Substitutions in a nanobody designed against an LprI domain protein

The target is the lysozyme inhibitor LprI N-terminal domain-containing protein from Cognatiyoonia koreensis.

Target sequence: MCSMRILLFVFLTAANPCFADLSSPEAQLRTFANCAGRLTAQLEFEWLMLDGNSAATQEQRQQIVDILNSMIPDGRGREVLAWRTDARAAQRGLLERAQFASDNTDAAWAKKAAARYLASCTAFLLS

Starting nanobody, numbered sequentially along the chain: QVQLVESGGGVVQTGDSLMLSCTVSGHTFDAALMGWFRQTPRKQREFVAAIIMSWDIKIYGNSVKGRFTVSRDNAKNMVYLRMNSLKPEDTAVYFCAVKLPRQLSFKKPSKYNYWGQGTQVTVSS

Backbone model:
């Protein structure tokens, strides 16, 4: 996925899902919507599958959602919700493959991919 | 070490535009946020708008989206708030604020490290 984006001729402002694209207001909106969805999937997975409180993930998700909601232009809420929903499904798919795939190579790849997407999102929040 | 001075406030009529400026002196390191709050008597300070400095991301309170624009001039160490389509509800003292890096909690005034003295904006009907 990430390596295929490097091969495209559209180098200006082109988004790579592994790297946050913040080059324009539209790219910023898409990036934060994607991150809101992926952090939601992470939180839900931790709550379902892990023993322990997911307080850190909940705080990270809340900060991203707050920023996103403060960016959304009037009239675009339904579109942004669709982007969040798609990103949530994509991340949940990776998390499920990481946990349940019978092919160890596929599971390891999915685990690494899920972690890379989340790291790109949480980088905004660390100082 | 960081000083903030607001200017540009005044009395205007409903529908008018006004631009506020904030001069930031002594600032030579990465702030996480530079932005604007406002306060009316008997109410807590309300978040208006800010710039997430690392990526030039502009964020707005719900009551001002589409009407206000936040911007900056790094060469002059200035932050601006352009206020269009002003309403009587926008009457307040406007404060410039700077938040140093720790986290991107932007709505709570208690998270901001430096504040200006404020400039009054009055919008008559």
């Amino acid at each position: 996925m990430c390596s295929m984006r490097i091969l495209l001729f559209v180098f200006l402002t082109a988004a790579n899902p592994c790297f946050a694209d913040l080059s324009s207001p539209e790219a910023q909106l898409r990036t934060f919507a994607n991150c809101a969805g992926r952090l939601t999937a992470q939180l839900e997975f931790e709550w379902l599958m892990l023993d322990g409180n997911s307080a850190a993930t909940q705080e990270q998700r809340q900060q991203i959602v707050d920023i996103l909601n403060s960016m959304i232009p009037d009239g675009r809420g339904r579109e942004v919700l669709a982007w969040r929903t798609d990103a949530r499904a994509a991340q949940r798919g990776l998390l499920e493959r990481a946990q349940f795939a019978s092919d160890n190579t596929d599971a390891a790849w999915a685990k690494k991919a899920a972690a890379r997407y989340l790291a790109s999102c949480t980088a905004f929040l660390l100082s | 070490q960081v000083q903030l001075v607001e200017s540009g406030g005044g009395v205007v009529q409903t529908g008018d535009s006004l631009m506020l400026s904030c001069t930031v002196s002594g600032h030579t390191f990465d702030a996480a946020l530079m932005g604007w709050f406002r306060q009316t008597p008997r109410k807590q300070r309300e978040f208006v708008a800010a710039i997430i400095m690392s990526w030039d991301i502009k964020i707005y309170g719900n009551s001002v989206k589409g009407r206000f624009t936040v911007s900056r001039d790094n060469a002059k160490n200035m932050v601006y708030l352009r206020m269009n389509s002003l309403k009587p509800e926008d009457t307040a003292v406007y404060f410039c604020a700077v938040k140093l890096p720790r986290q991107l909690s932007f709505k709570k005034p208690s998270k901001y490290n430096y504040w200006g003295q404020g400039t009054q904006v009055t919008v008559s009907s």

All structures and binding outcomes described here come from computation, not from measurement.

Round 1. Leu104→Val changed a CDR3 residue that lay against the target's Ile67 and hydrogen-bonded through its backbone to Gln63. The variant was predicted to bind far worse than the starting design and could not be placed reliably on the target. Valine is shorter and branches next to the backbone, so it may have fallen short of Ile67 or strained the loop.

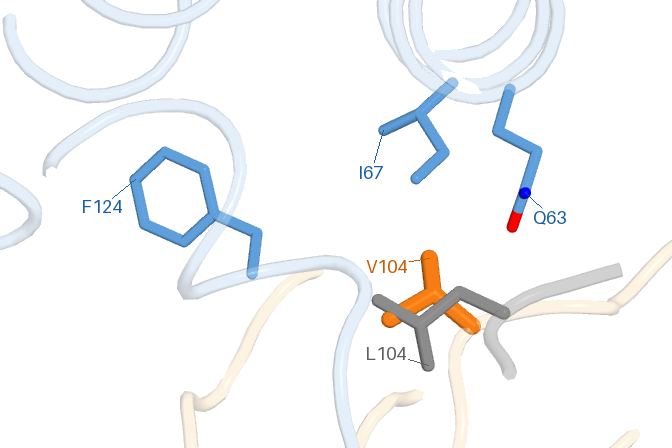
Leu104→Val, overlaid on the earlier pose beside Gln63, Ile67 and Phe124, with the old side chain gray, the new one orange and target residues blue. These views use one predicted model apiece and draw its polar contacts as dashes; a bond that most other predictions lack is treated as absent in the text.

Round 2. In CDR2, Ile59→Ala trimmed a side chain that rested on the target's Ser70. Computed binding fell steeply, and the starting design remained the running best. No dependable complex emerged, perhaps because a lone methyl group left a gap against the target's helix.

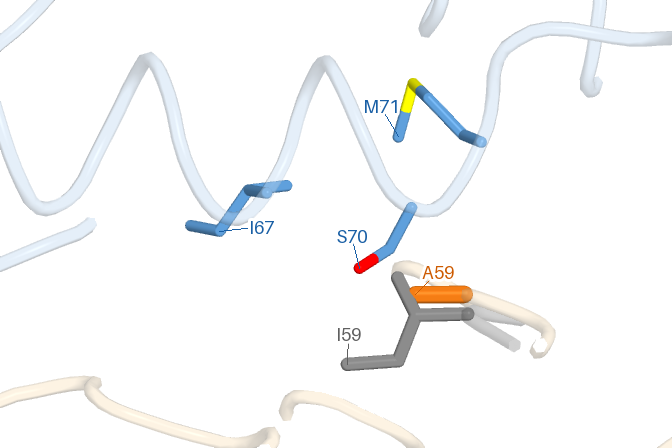
Ile59→Ala, with the target's Ile67, Ser70 and Met71.

Round 3. Ser54→Arg altered a CDR2 residue that had no consistent contact with the target. This design ranked better and became the running best. Arg54 made no lasting contact either, but the nanobody's Leu104 now reached the target's Leu125 and Leu126. Any benefit was probably indirect, through a shift in how the loops sat.

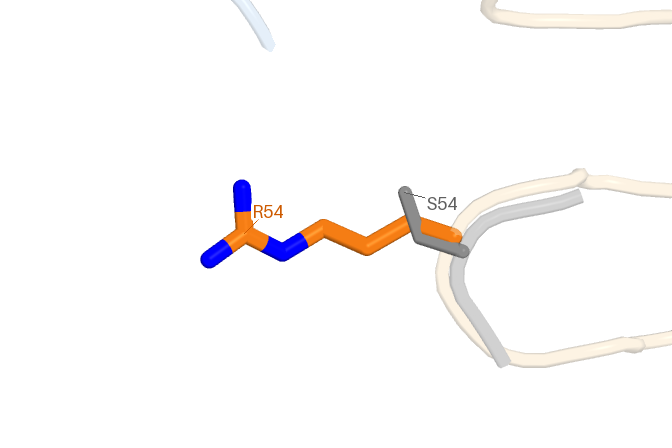
Ser54→Arg, with no target residue near enough to draw.

Round 4. Phe106→Trp enlarged the CDR3 ring that lay across the target's Asp66, Ile67 and Ser70. The predicted effect was strongly negative, and phenylalanine stayed. The variant found no convincing binding position, which suggested that the double ring was too bulky for this stretch of helix.

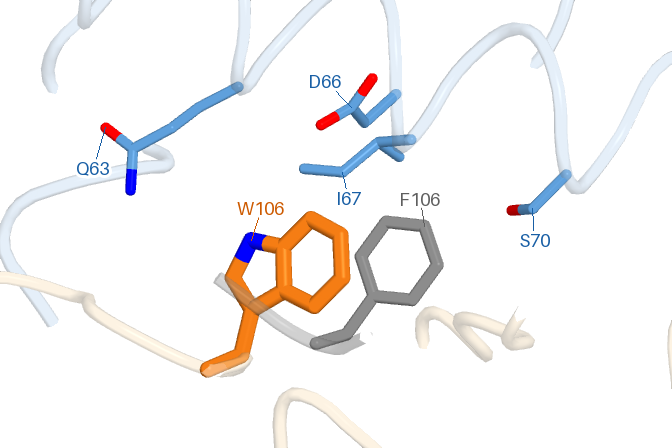
Phe106→Trp, with the target's Gln63, Asp66, Ile67 and Ser70.

Round 5. Arg102→Phe and Gln103→Ala were made together in CDR3. The arginine had only grazed the target's Leu126 and Ser127, and the glutamine its Glu59, Gln63 and Leu126. The pair was expected to hurt binding and was dropped. Phe102 brushed the same residues as the arginine, and Ala103 just reached Leu125.

Elsewhere, the nanobody's Ile59 moved from the target's Ser70 to Ile67, and its Lys107 met Asp66. Its Ile52 left Ile67, and its framework residue Tyr60 lost a backbone hydrogen bond with Ser70. That loosening may explain the result, though neither substitution could be blamed alone.

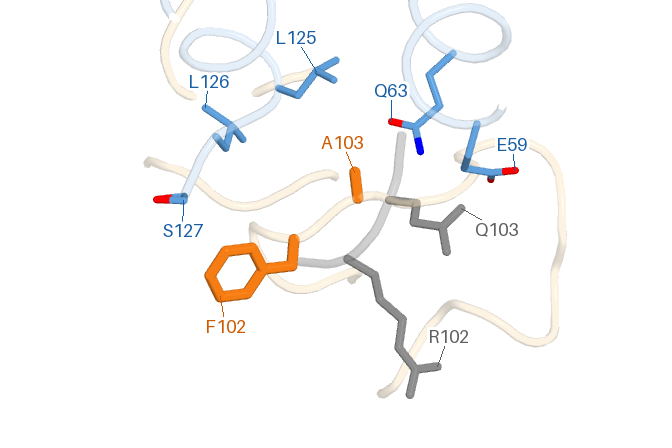
Arg102→Phe and Gln103→Ala, with the target's Glu59, Gln63, Leu125, Leu126 and Ser127.

Round 6. Ala32→Asn put a polar side chain in CDR1, where alanine had touched the target's Leu126. Computed binding went up, and the substitution was carried forward with Arg54. Asn32 had no regular partner on the target, and the nanobody's Leu104 lost its hold on Leu125 and Leu126, so the contacts did not explain the gain.

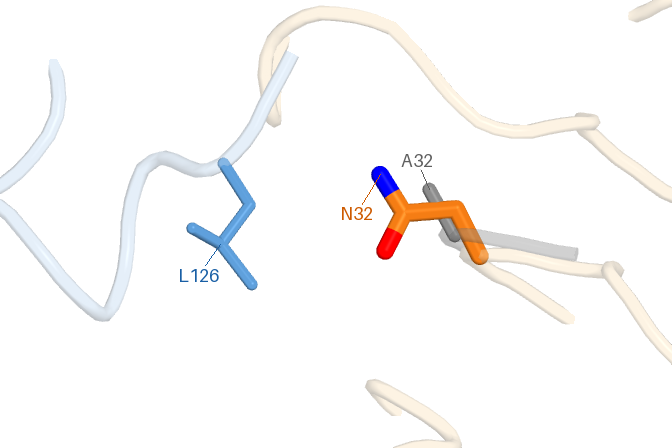
Ala32→Asn, with the target's Leu126.

Round 7. Ile57→Asp replaced a CDR2 side chain nestled among the target's Leu22, Gln28, Phe32 and Met71. The variant ranked far worse, leaving the running best unchanged. Its placement on the target was uncertain. A carboxylate in this largely hydrophobic patch would probably have to shed its water with no positive charge to compensate.

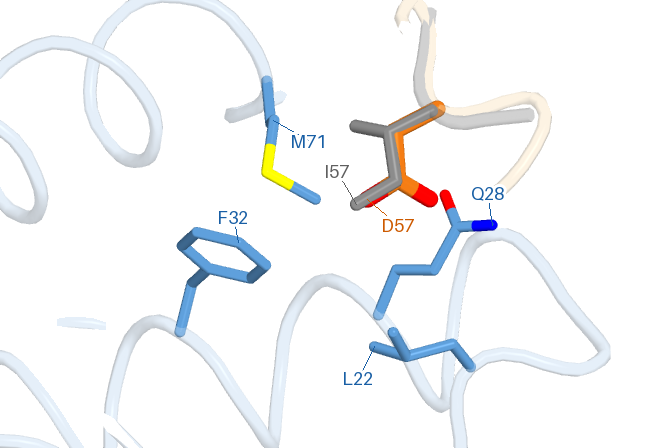
Ile57→Asp, overlaid on the earlier pose with the target's Leu22, Gln28, Phe32 and Met71.

Round 8. Ile59→Tyr brought an aromatic ring to the CDR2 position resting on the target's Ser70. It was predicted to bind much worse and was set aside. As with alanine, there was no trustworthy pose. With both a smaller and a larger residue faring badly, the site seemed to need something close to isoleucine in size and shape.

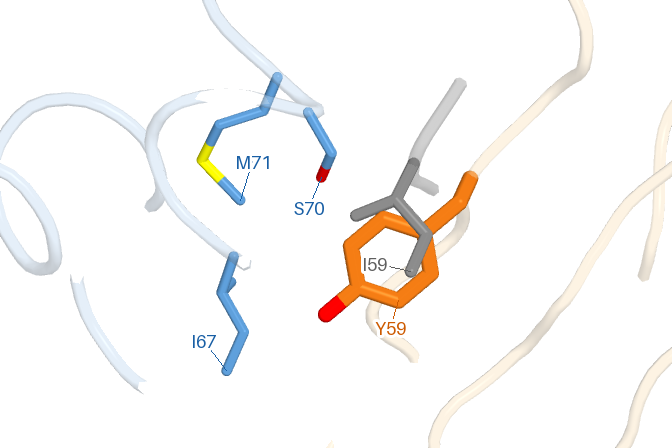
Ile59→Tyr, with the target's Ile67, Ser70 and Met71.

Round 9. Phe106→Trp was tried again, now with Asn32 present, at the position covering the target's Asp66, Ile67 and Ser70. Computed binding again dropped sharply, and the substitution was not kept. This time the model showed tryptophan on Gln63, Asp66 and Ile67, away from Ser70. The nanobody's Leu104 regained Leu125, but its Ile52 lost Ile67 and its Ile57 lost Gln28 and Met71. The larger ring appeared to lever CDR2 partly off the target.

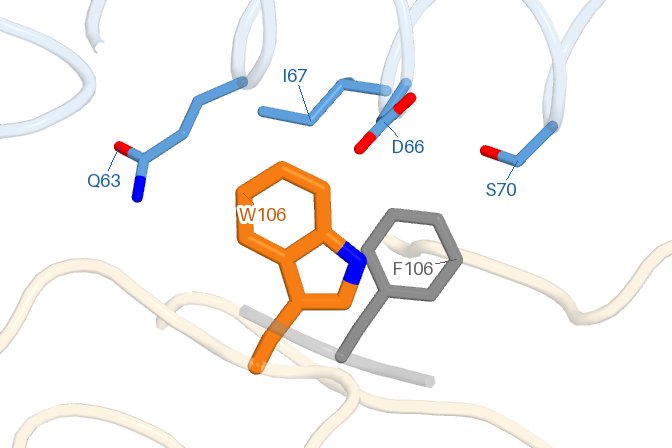
Phe106→Trp in the Asn32 design, with the target's Gln63, Asp66, Ile67 and Ser70.

Round 10. Phe106→Ser removed the ring from that same patch of the target's Asp66, Ile67 and Ser70. This was expected to hurt binding badly, so the running best stood. No reliable complex was obtained. Serine could offer a hydrogen bond, but was probably too small to cover the helix surface.

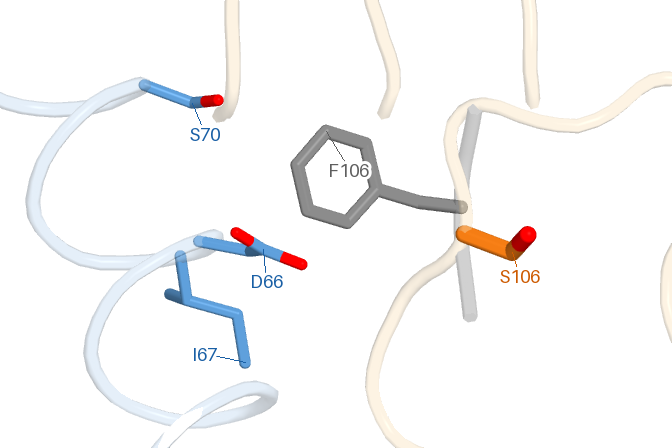
Phe106→Ser, overlaid on the earlier pose with the target's Asp66, Ile67 and Ser70.

Round 11. Leu104→Lys and Phe106→Leu changed two CDR3 residues that shared the target's Ile67, with Leu104 also bonded through its backbone to Gln63 and Phe106 reaching Asp66 and Ser70. The pair ranked much worse and was discarded. The nanobody had no well-defined position on the target. A charge beside Ile67 and the loss of a flat ring were both plausible causes, and this round could not separate them.

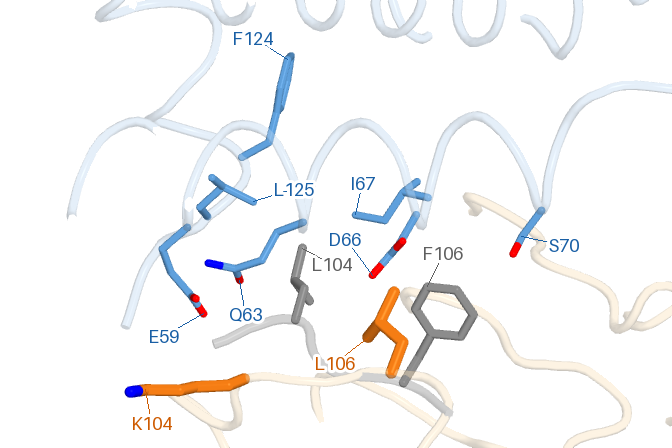
Leu104→Lys and Phe106→Leu, overlaid on the earlier pose with the target's Glu59, Gln63, Asp66, Ile67, Ser70, Phe124 and Leu125.

Round 12. Arg54→Gly removed a CDR2 side chain that by now lightly brushed the target's Leu126. The predicted effect was large and negative, and arginine was retained. Gly54 made no persistent contact. So faint a lost contact hardly accounted for the drop, and glycine may instead have made the loop carrying Trp55 and Ile57 too flexible.

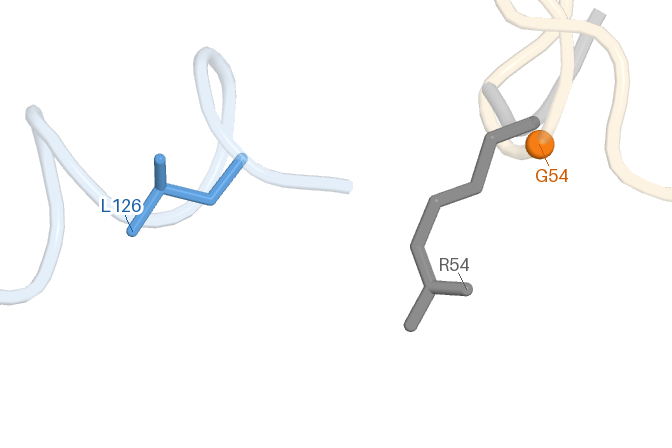
Arg54→Gly, with the target's Leu126.

Round 13. Phe106→His placed a smaller, polar ring where phenylalanine lay on the target's Asp66, Ile67 and Ser70. The design was predicted to bind better and became the running best. Histidine kept those contacts and added a hydrogen bond to Ser70. It apparently suited this partly polar surface by offering both a flat face and a bonding nitrogen, without the bulk of tryptophan.

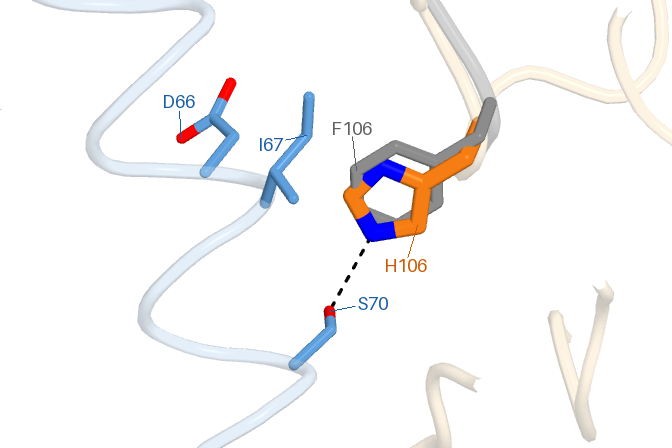
Phe106→His, with the target's Asp66, Ile67 and Ser70.

Round 14. Pro101→Ala and Gln103→Gly came together in CDR3, where the proline had skimmed the target's Ser127 and the glutamine its Glu59 and Gln63. Computed binding rose, and both were carried forward. Ala101 had no consistent contact, while Gly103 formed a main-chain hydrogen bond with the backbone of the target's Leu125.

The nanobody's Arg102 settled against Leu126 and Ser127, and its Ile59 gained Ile67. Its Asp56 lost a backbone hydrogen bond to Gln28, and His106 stopped packing against Ser70 while still hydrogen-bonding to it. A more pliable loop may have fitted the target's C-terminus more closely, but the credit belonged to the pair.

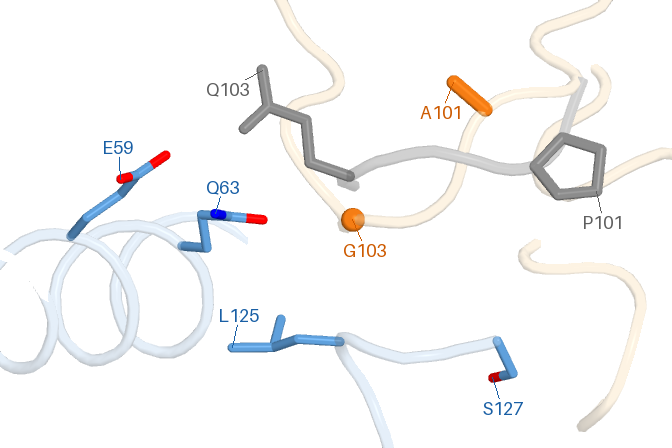
Pro101→Ala and Gln103→Gly, with the target's Glu59, Gln63, Leu125 and Ser127.

Round 15. Trp55→Leu reduced the CDR2 side chain that leaned on the target's Leu22 and Phe124. The variant ranked far below the running best and was not kept. Leucine still touched both residues, but the nanobody's Leu104 lost a contact with the target's Phe32. The broad indole probably filled this hydrophobic surface more completely and may have steadied the neighboring CDR3.

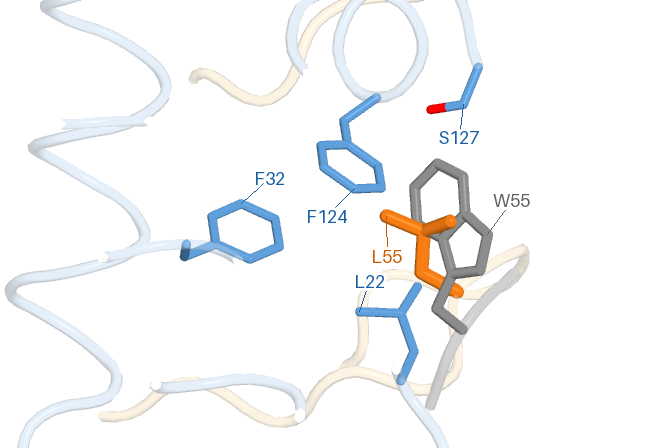
Trp55→Leu, with the target's Leu22, Phe32, Phe124 and Ser127.

Round 16. Ala31→Val enlarged a CDR1 residue with no regular contact on the target. Predicted binding was essentially unchanged, and alanine stayed. Valine also remained clear of the target, which likely explained why it mattered so little.

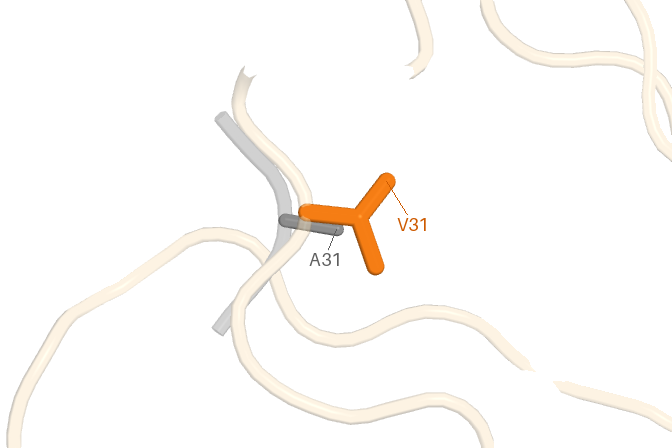
Ala31→Val, with no target residue near enough to draw.

The best design overall came from round 14 and carried Ala32→Asn, Ser54→Arg, Pro101→Ala, Gln103→Gly and Phe106→His. It was predicted to bind far better than the starting nanobody, with a confidently modelled interface.

Final sequence: QVQLVESGGGVVQTGDSLMLSCTVSGHTFDANLMGWFRQTPRKQREFVAAIIMRWDIKIYGNSVKGRFTVSRDNAKNMVYLRMNSLKPEDTAVYFCAVKLARGLSHKKPSKYNYWGQGTQVTVSS

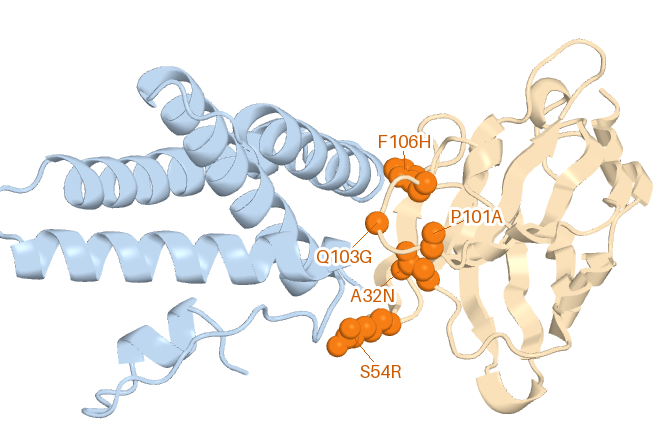
The whole final complex, with the target pale blue, the nanobody pale orange and the side chains that differ from the start as orange spheres.

For this target, the predictions favor a hydrophobic center supplied by CDR2 and CDR3. The nanobody's Trp55 covers the target's Leu22 and Phe124, and its Ile57 sits among Gln28, Phe32 and Met71. Its Ile52, Ile59 and Leu104 converge on Ile67, with Leu104 also reaching Phe32 and Leu125. These sites appear to want a large aromatic at 55 and closely fitting aliphatic side chains at the others.

Around that center, the predictions favor hydrogen bonds. The target's Ser70 pairs with the nanobody's His106 and the backbone of its Tyr60, while framework Lys65 bonds to the target's backbone at Asn69 and Ile72. The target's C-terminal residues are met by Arg54, Arg102 and the backbone of Gly103, the last introduced together with Ala101. Asn32 is also favored, for reasons the contacts leave open.

The predictions argue against a negative charge at nanobody position 57, a much smaller or larger residue at 59, shortening 55 or 104, and glycine at 54. At 106 they favor a single ring, preferably histidine, over either tryptophan or serine.